The starting design is an antibody Fv against the 50S ribosomal protein L7ae-like protein of a Clostridiaceae bacterium.

Target: MLDALKRMDKVIGIKEARKAAEANRLESLIIANDADLRVVGQLKQLCEQQGVPVHRADSMKQLGRAAGIDVGASVVGILAEQKEN

Starting design: VH: DVQLQESGPGLVKPSQSLSLTCSVTGYSISSSSRWSWIRQFPGNKLEWMGYISSSGSTSFNPSLKSRFSITRDTSKNQFFLKLNSVTTEDTATYYCTRLGGKRRMLLFWGQGTSVTVSS VL: DIQLTQTTSSLSASLGDRVTISCRASQDLIGFLNWYQQKPDGTVKLLIYYASYLQSGVPSRFTASGSGRDYSLAISNLEQEDIATYFCQQFISDPWTFGGGTKLEIK

Backbone model:
Amino acid sequence: MLDALKRMDKVIGIKEARKAAEANRLESLIIANDADLRVVGQLKQLCEQQGVPVHRADSMKQLGRAAGIDVGASVVGILAEQKEN
Amino acid sequence: DVQLQESGPGLVKPSQSLSLTCSVTGYSISSSSRWSWIRQFPGNKLEWMGYISSSGSTSFNPSLKSRFSITRDTSKNQFFLKLNSVTTEDTATYYCTRLGGKRRMLLFWGQGTSVTVSS
Amino acid sequence: DIQLTQTTSSLSASLGDRVTISCRASQDLIGFLNWYQQKPDGTVKLLIYYASYLQSGVPSRFTASGSGRDYSLAISNLEQEDIATYFCQQFISDPWTFGGGTKLEIK
């Protein structure tokens, strides 16, 4: 499973994921189970309102590793292949 | 409505090349999307062959090695499969598909075209 | 390559029944799994994306769930039009792979 998300276009962290969600660029959101839900809750709600799938990874360590970084990640946002006409 | 239709020969001899066409209506293939080929072997096994993106970038299943390519003709709204050096193991039903623009899913499928590789 | 196993290759049920189709992955998919329906005439359509999200136009009697390596598709109140083969498909890692399919028949 390690590095599974590495080749996907993505953003890491709450701030960048919210920015992508507000720009309607987010295909899906992954939240680590050990992330502070009070901190990620607004982002989760925004994604649900937009019909953006939200899933859980077991831990911030696992999610960071899957995303191809050396540190933990509380959230990873997978970016849509974008097209603006 | 988006519609995809495969066409091409139903019979190809071993060692020759297989060429198939996917004709697309209701959506421009030059718009943001990915266009892919899937095949289904006898016995129902499905294999993703690869895609071409709106920018022309490609990603192919390593199992096809260098035998496989996807090209397109945006003026005809068509994309193409070419599979070189075929064997009887390439006998399958071939589907062209469009991925959803925002999500990684095979949203639209053609009707499928049967290809037999036989002497 | 990520292997997807649908251990039930064929399933027989009656109209009005509820059935469940399973899909097991060789690795954690983090919900990156889709479900497709292939009708007897070969027509294929997407039913479920990202493990549990219902595609537009699909009847609500189709539901799906799962996480990690274990995923399932449920069909309630079976109708004649549900006769089909159902495939799971992972998209977390290239190459994308499919389960072997589960053929649903109505007796």

Structures and effects on binding are all computed, not measured. Numbering is sequential along each chain.

The light chain supplies aromatic packing: F32 covers target L5, M8, I30 and I78, while Y50 and Y53 lie along the target's strands, around P53. The heavy chain supplies charge, with R104 pairing with target E27 and R34 with target E81. Each variant is built on the best design so far, called the reference.

## Variant 1

With heavy-chain S33N/light-chain I30P, interaction with the target is predicted to be disfavoured. Heavy-chain S33 has no steady contact, whereas light-chain I30 packs against target M1. Proline may distort CDR-L1, but the variant yields no reliable pose to inspect.

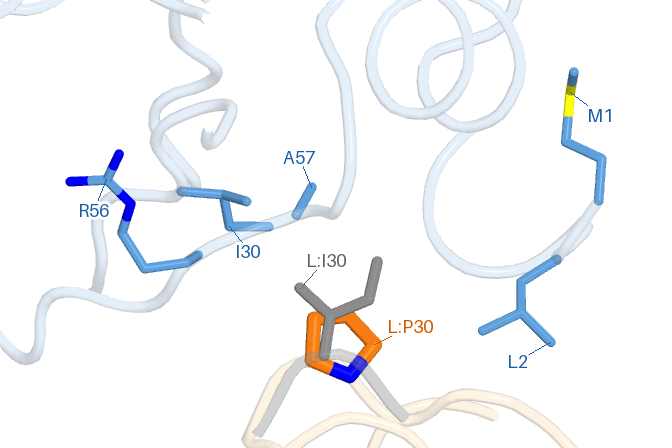
Light-chain I30P, with the old side chain gray, the new one orange, and target residues including M1 and L2 blue. These views use one predicted model apiece and draw its polar contacts as dashes; the discussion ignores those that don't recur across predictions.

## Variant 2

I'd call heavy-chain S57K/light-chain G31F about neutral for predicted binding. The lysine reaches target E84, and the phenylalanine packs on target H55, which glycine only grazed. The pose shifts, and heavy-chain R34 and R103 lose packing on target E81 and E27, perhaps cancelling the gains. The reference stays.

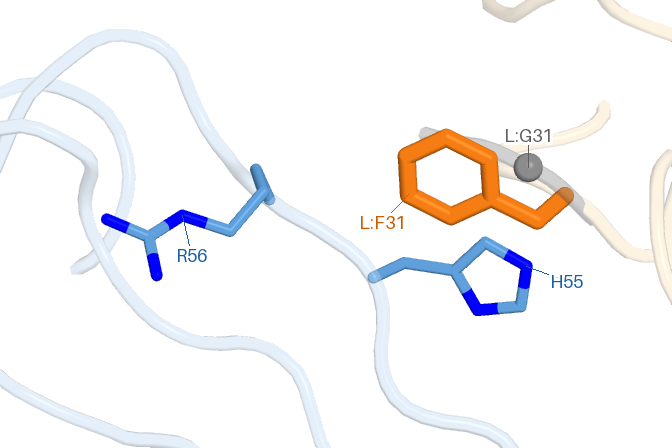
Light-chain G31F with target H55 and R56.

## Variant 3

Next to the reference, heavy-chain L99R/light-chain G31F is predicted to bind better. The phenylalanine again meets target H55, and arginine turns an idle CDR-H3 position into a salt bridge with target E81. As the pose shifts, heavy-chain R34 pairs with target E84. Comparison with variant 2 suggests the arginine matters, though it is never tested alone. This becomes the reference.

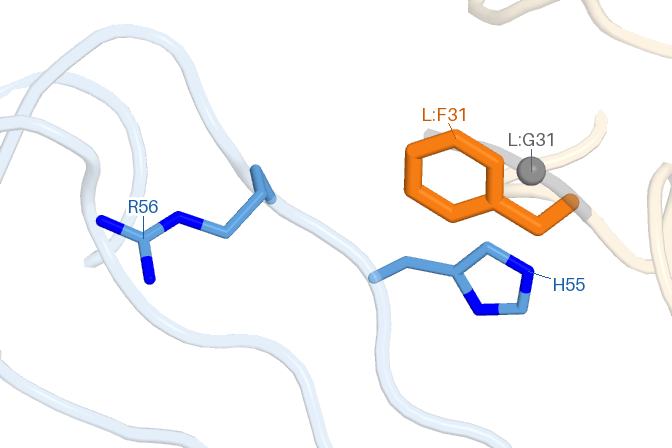
Light-chain G31F beside target H55 and R56.

## Variant 4

Under heavy-chain S57K/R103N, the modelled interaction is favoured. The lysine only brushes target E84. The shorter asparagine gives up arginine's hydrogen bond to the target G51 backbone and packs on target E27. Heavy-chain R104 gains a bond to the target L79 backbone, so CDR-H3 may be seating better. Both swaps carry forward.

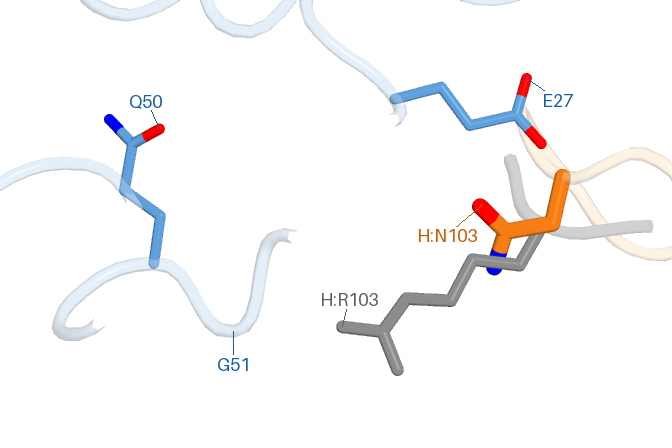
Heavy-chain R103N with target E27, Q50 and G51.

## Variant 5

I'd call light-chain Y49P/Y53W a heavy loser for predicted binding. Both tyrosines pack on target P53, and light-chain Y53 also hydrogen-bonds to the target V54 backbone. No dependable pose emerges. Proline could disturb the framework, and tryptophan is bulkier and lacks the hydroxyl.

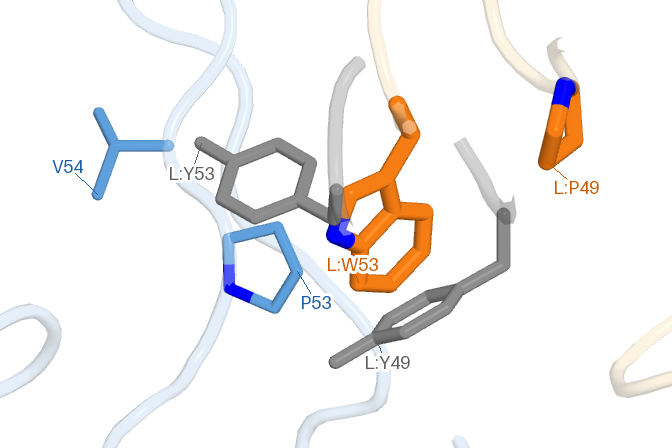
Light-chain Y49P/Y53W with target P53 and V54.

## Variant 6

Against the reference, heavy-chain R99Y/light-chain F31L is expected to bind far worse. Tyrosine cannot keep the salt bridge to target E81, and leucine removes the ring now lying over target P53, V54 and H55. The pose is too uncertain to separate these losses.

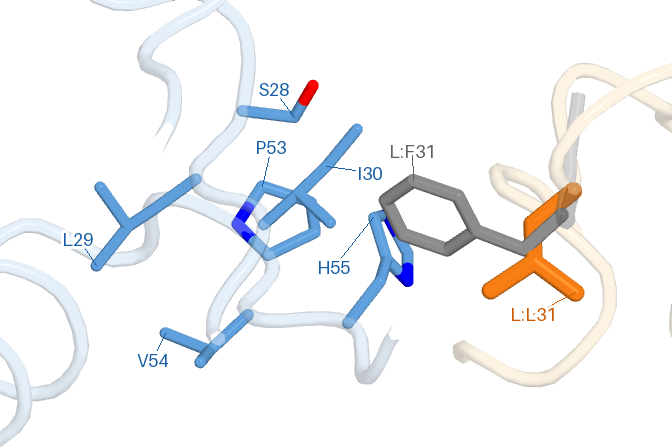
Light-chain F31L with target P53, V54 and H55.

## Variant 7

With heavy-chain N103R/light-chain F31Y, the predicted interaction is strongly disfavoured. Arginine returns to target G51. Tyrosine keeps target H55 and bonds to the target R56 backbone, but leaves P53 and V54. In the shifted pose, heavy-chain K102 and R104 lose their bonds to the target L26 and L79 backbones, which the new bonds apparently cannot repay.

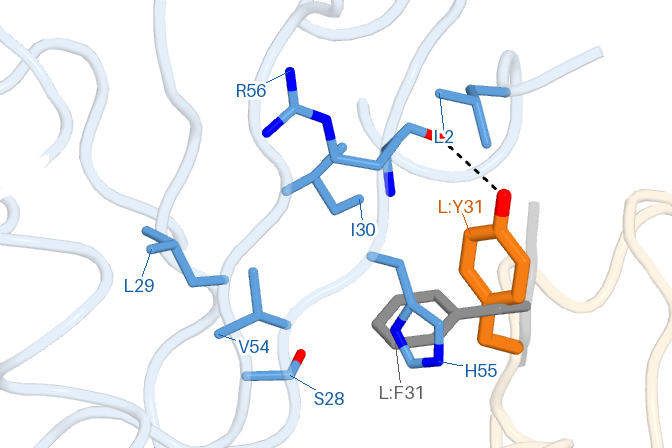
Light-chain F31Y with target V54, H55 and R56.

## Variant 8

I'd expect light-chain I30Y/F91Q to be a big loser for binding. The tyrosine keeps target L5 but trades H55 for L2 and A66, and glutamine loses a faint touch on target M8. The pose shifts, and heavy-chain K102 lets go of target L26 and A80. The larger ring may be levering the Fv out of position.

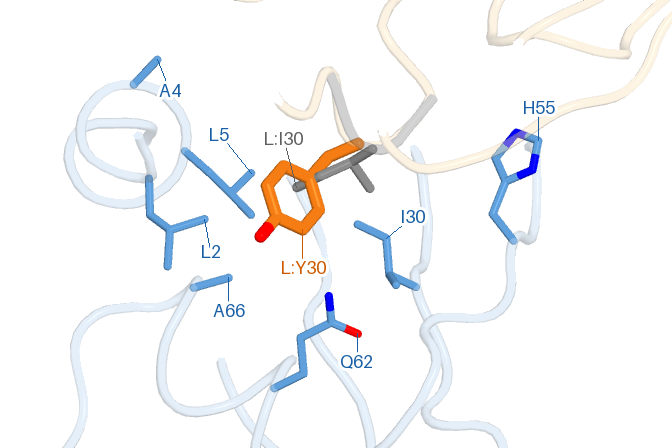
Light-chain I30Y with target L2, L5, H55 and A66.

## Variant 9

Next to the reference, heavy-chain S54G/light-chain F91Y binds worse in the prediction. Glycine drops a marginal contact with target E84, while tyrosine packs more fully on target M8. However, light-chain Y50 loses its hydrogen bond to target E27 and light-chain F31 slips off target P53, possibly the greater cost.

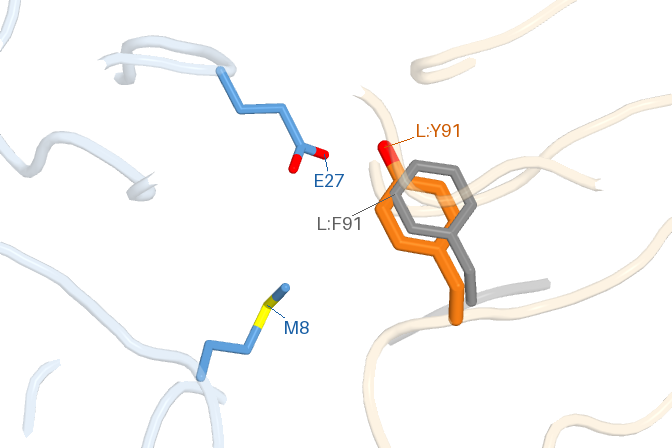
Light-chain F91Y with target M8 and E27.

## Variant 10

Under heavy-chain S53N/light-chain Y49V, the computed interaction is sharply disfavoured, with no trustworthy pose. The serine hydrogen-bonds to target E84 in the reference, and the tyrosine packs on target P53. Valine may be too short to do the same, though either swap could be responsible.

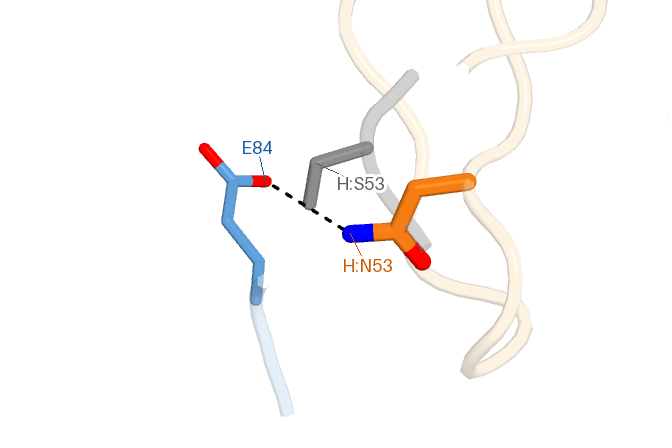
Heavy-chain S53N with target E84.

## Variant 11

I'd call light-chain F31G/I92L a loser for predicted binding. Leucine packs more firmly on target A4, but glycine leaves only a graze of target H55 where the ring covered P53 through H55. Light-chain D28 also nears the like-charged target D58. Losing the ring seems the likelier cause.

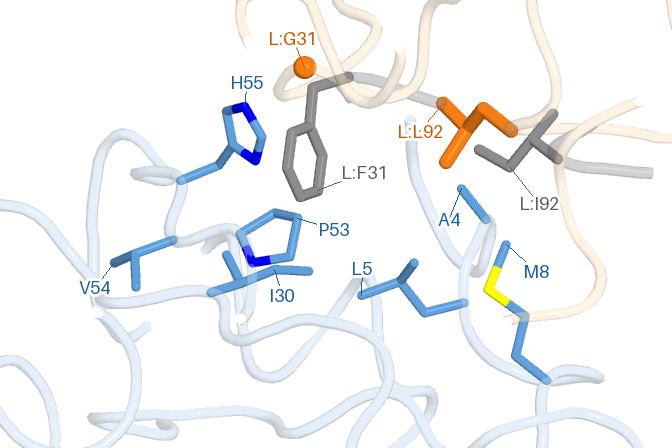
Light-chain F31G/I92L with target A4, P53, V54 and H55.

## Variant 12

Compared with the reference, heavy-chain R34E/S55P is modelled to bind far worse. The charge reversal removes salt bridges to target E81 and E84, and proline loses serine's hydrogen bond to E84. The Fv adopts a different pose, with the new glutamate paired to target R7, plausibly because the acidic patch now repels it.

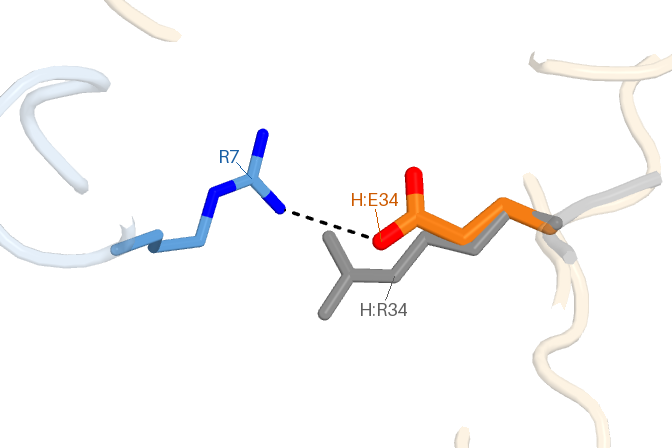
Heavy-chain R34E with target R7, the old binder laid onto the new pose.

## Variant 13

With heavy-chain S59E/light-chain L29I, interaction is predicted to be favoured. Neither position touches the target steadily before or after, so contacts do not explain the gain. This becomes the reference.

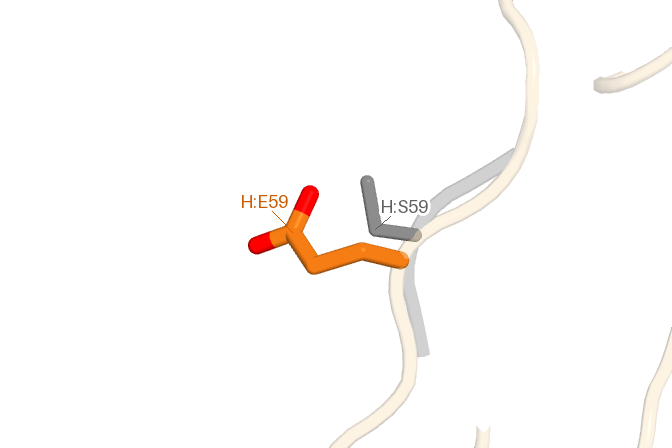
Heavy-chain S59E, with no target residue close enough to draw.

## Variant 14

I'd call heavy-chain R104M/light-chain F31L a severe loser for expected binding. The arginine bridges target E27 and E81 and bonds to the target L79 backbone, which uncharged methionine cannot reproduce. The ring over target I30 and P53 through H55 goes too, and no credible pose remains.

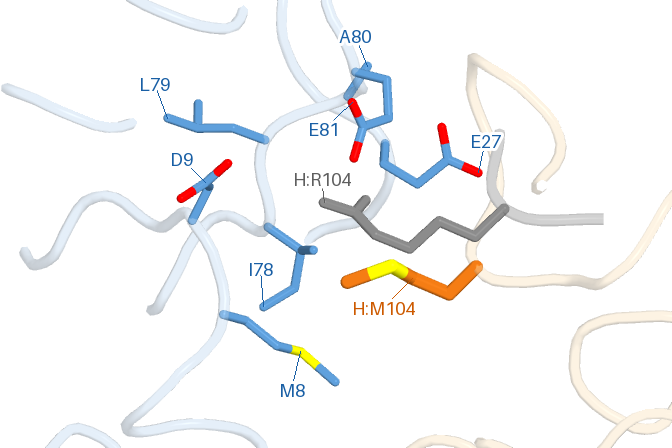
Heavy-chain R104M with target E27, L79 and E81.

## Variant 15

Next to the reference, heavy-chain S31N/K102Y is predicted to bind worse. Heavy-chain position 31 stays out of contact. Tyrosine keeps lysine's packing on target A80 but loses the hydrogen bonds to target N24 and the L26 backbone, suggesting that this loop needs lysine's flexible donor.

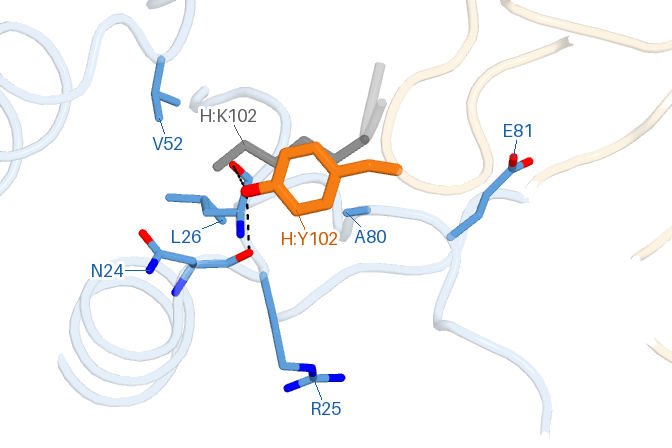
Heavy-chain K102Y with target N24, L26 and A80.

## Variant 16

Under light-chain Y50K/Y53F, the modelled interaction is strongly disfavoured. Lysine gains a salt bridge to target E27 but abandons target S28. Phenylalanine packs on target P53 and H55 but loses the bond to the V54 backbone. The pose shifts and heavy-chain N103 leaves target E27. Added charge seems a poor substitute for these tyrosines.

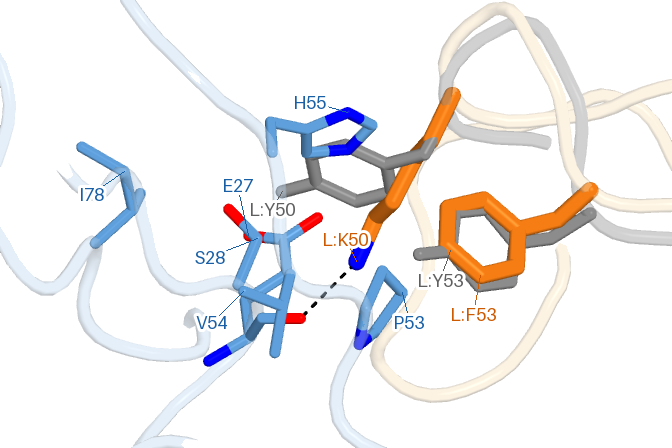
Light-chain Y50K/Y53F with target E27, S28, P53, V54 and H55.

## Variant 17

I'd call heavy-chain S33H/light-chain Y53S a major loser for computed binding, and its pose is unresolved. The heavy-chain position has no steady contact to lose. On the light chain, serine keeps a hydroxyl but probably lacks the reach to cover target P53 and bond to V54.

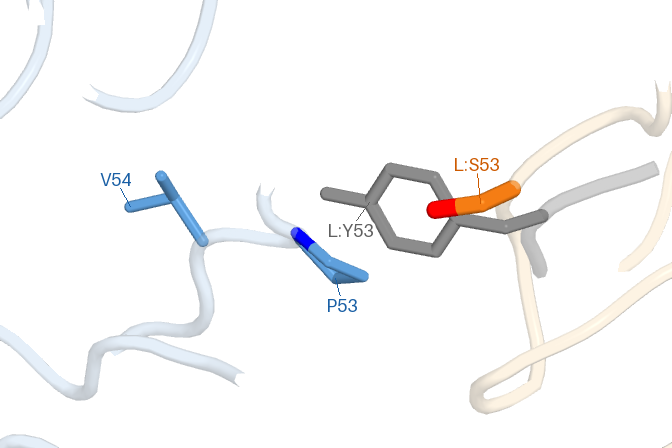
Light-chain Y53S with target P53 and V54.

## Variant 18

Against the reference, heavy-chain R99S/light-chain F31G is expected to bind far worse. The salt bridge to target E81 and the ring over target H55 both go, and the Fv finds no convincing placement. F31G is less damaging in variant 11, which hints that the arginine contributes too.

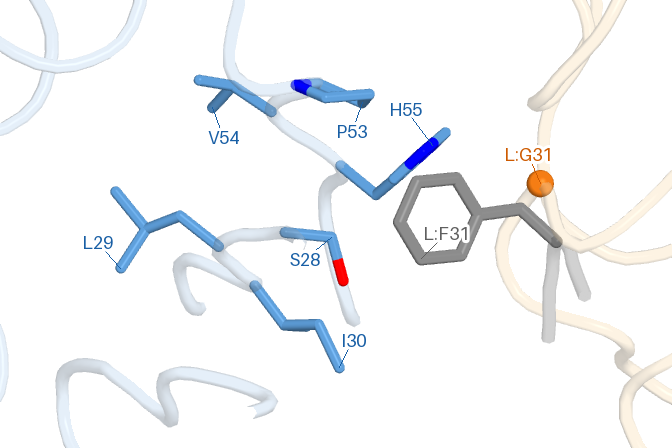
Light-chain F31G with target I30, P53, V54 and H55.

## Final design

The best design is variant 13, carrying heavy-chain S57K/S59E/L99R/R103N and light-chain L29I/G31F. It is predicted to bind far better than the start, with a confidently modelled interface.

Final design: VH: DVQLQESGPGLVKPSQSLSLTCSVTGYSISSSSRWSWIRQFPGNKLEWMGYISSSGKTEFNPSLKSRFSITRDTSKNQFFLKLNSVTTEDTATYYCTRRGGKNRMLLFWGQGTSVTVSS VL: DIQLTQTTSSLSASLGDRVTISCRASQDIIFFLNWYQQKPDGTVKLLIYYASYLQSGVPSRFTASGSGRDYSLAISNLEQEDIATYFCQQFISDPWTFGGGTKLEIK

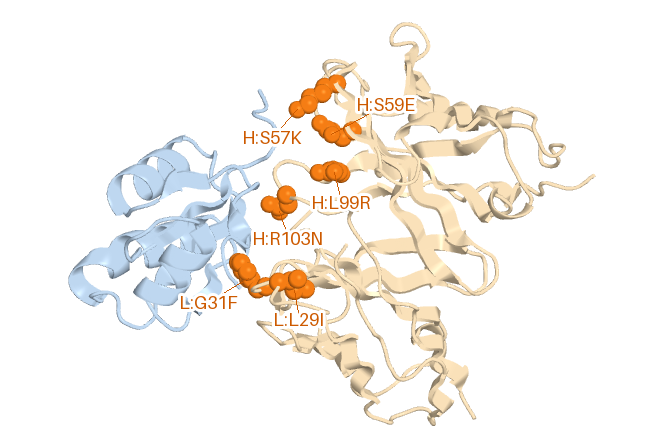
The final complex, with the target pale blue, the binder pale orange and side chains that differ from the start as orange spheres.

## What the target wants

Every swap comes paired, so preferences at single positions are inferences.

Around target E27 and E81, the predictions favour arginines at heavy-chain 34, 99 and 104. They also favour lysine at heavy-chain 102, bonding to target N24 and L26, and a compact asparagine at heavy-chain 103.

Over the target's strands, they favour phenylalanine at light-chain 31 and tyrosines at light-chain 49, 50 and 53. These rings surround target P53, and the last two add hydrogen bonds. Light-chain I30, F32 and I92 give hydrophobic cover to the target's first helix, although F32 is never varied.

The predictions argue against neutralising or reversing the heavy-chain arginines at the acidic patch, replacing the light-chain rings, enlarging light-chain I30, or putting proline at contact positions. A new contact seems of little value when it comes at the expense of those already holding the pose.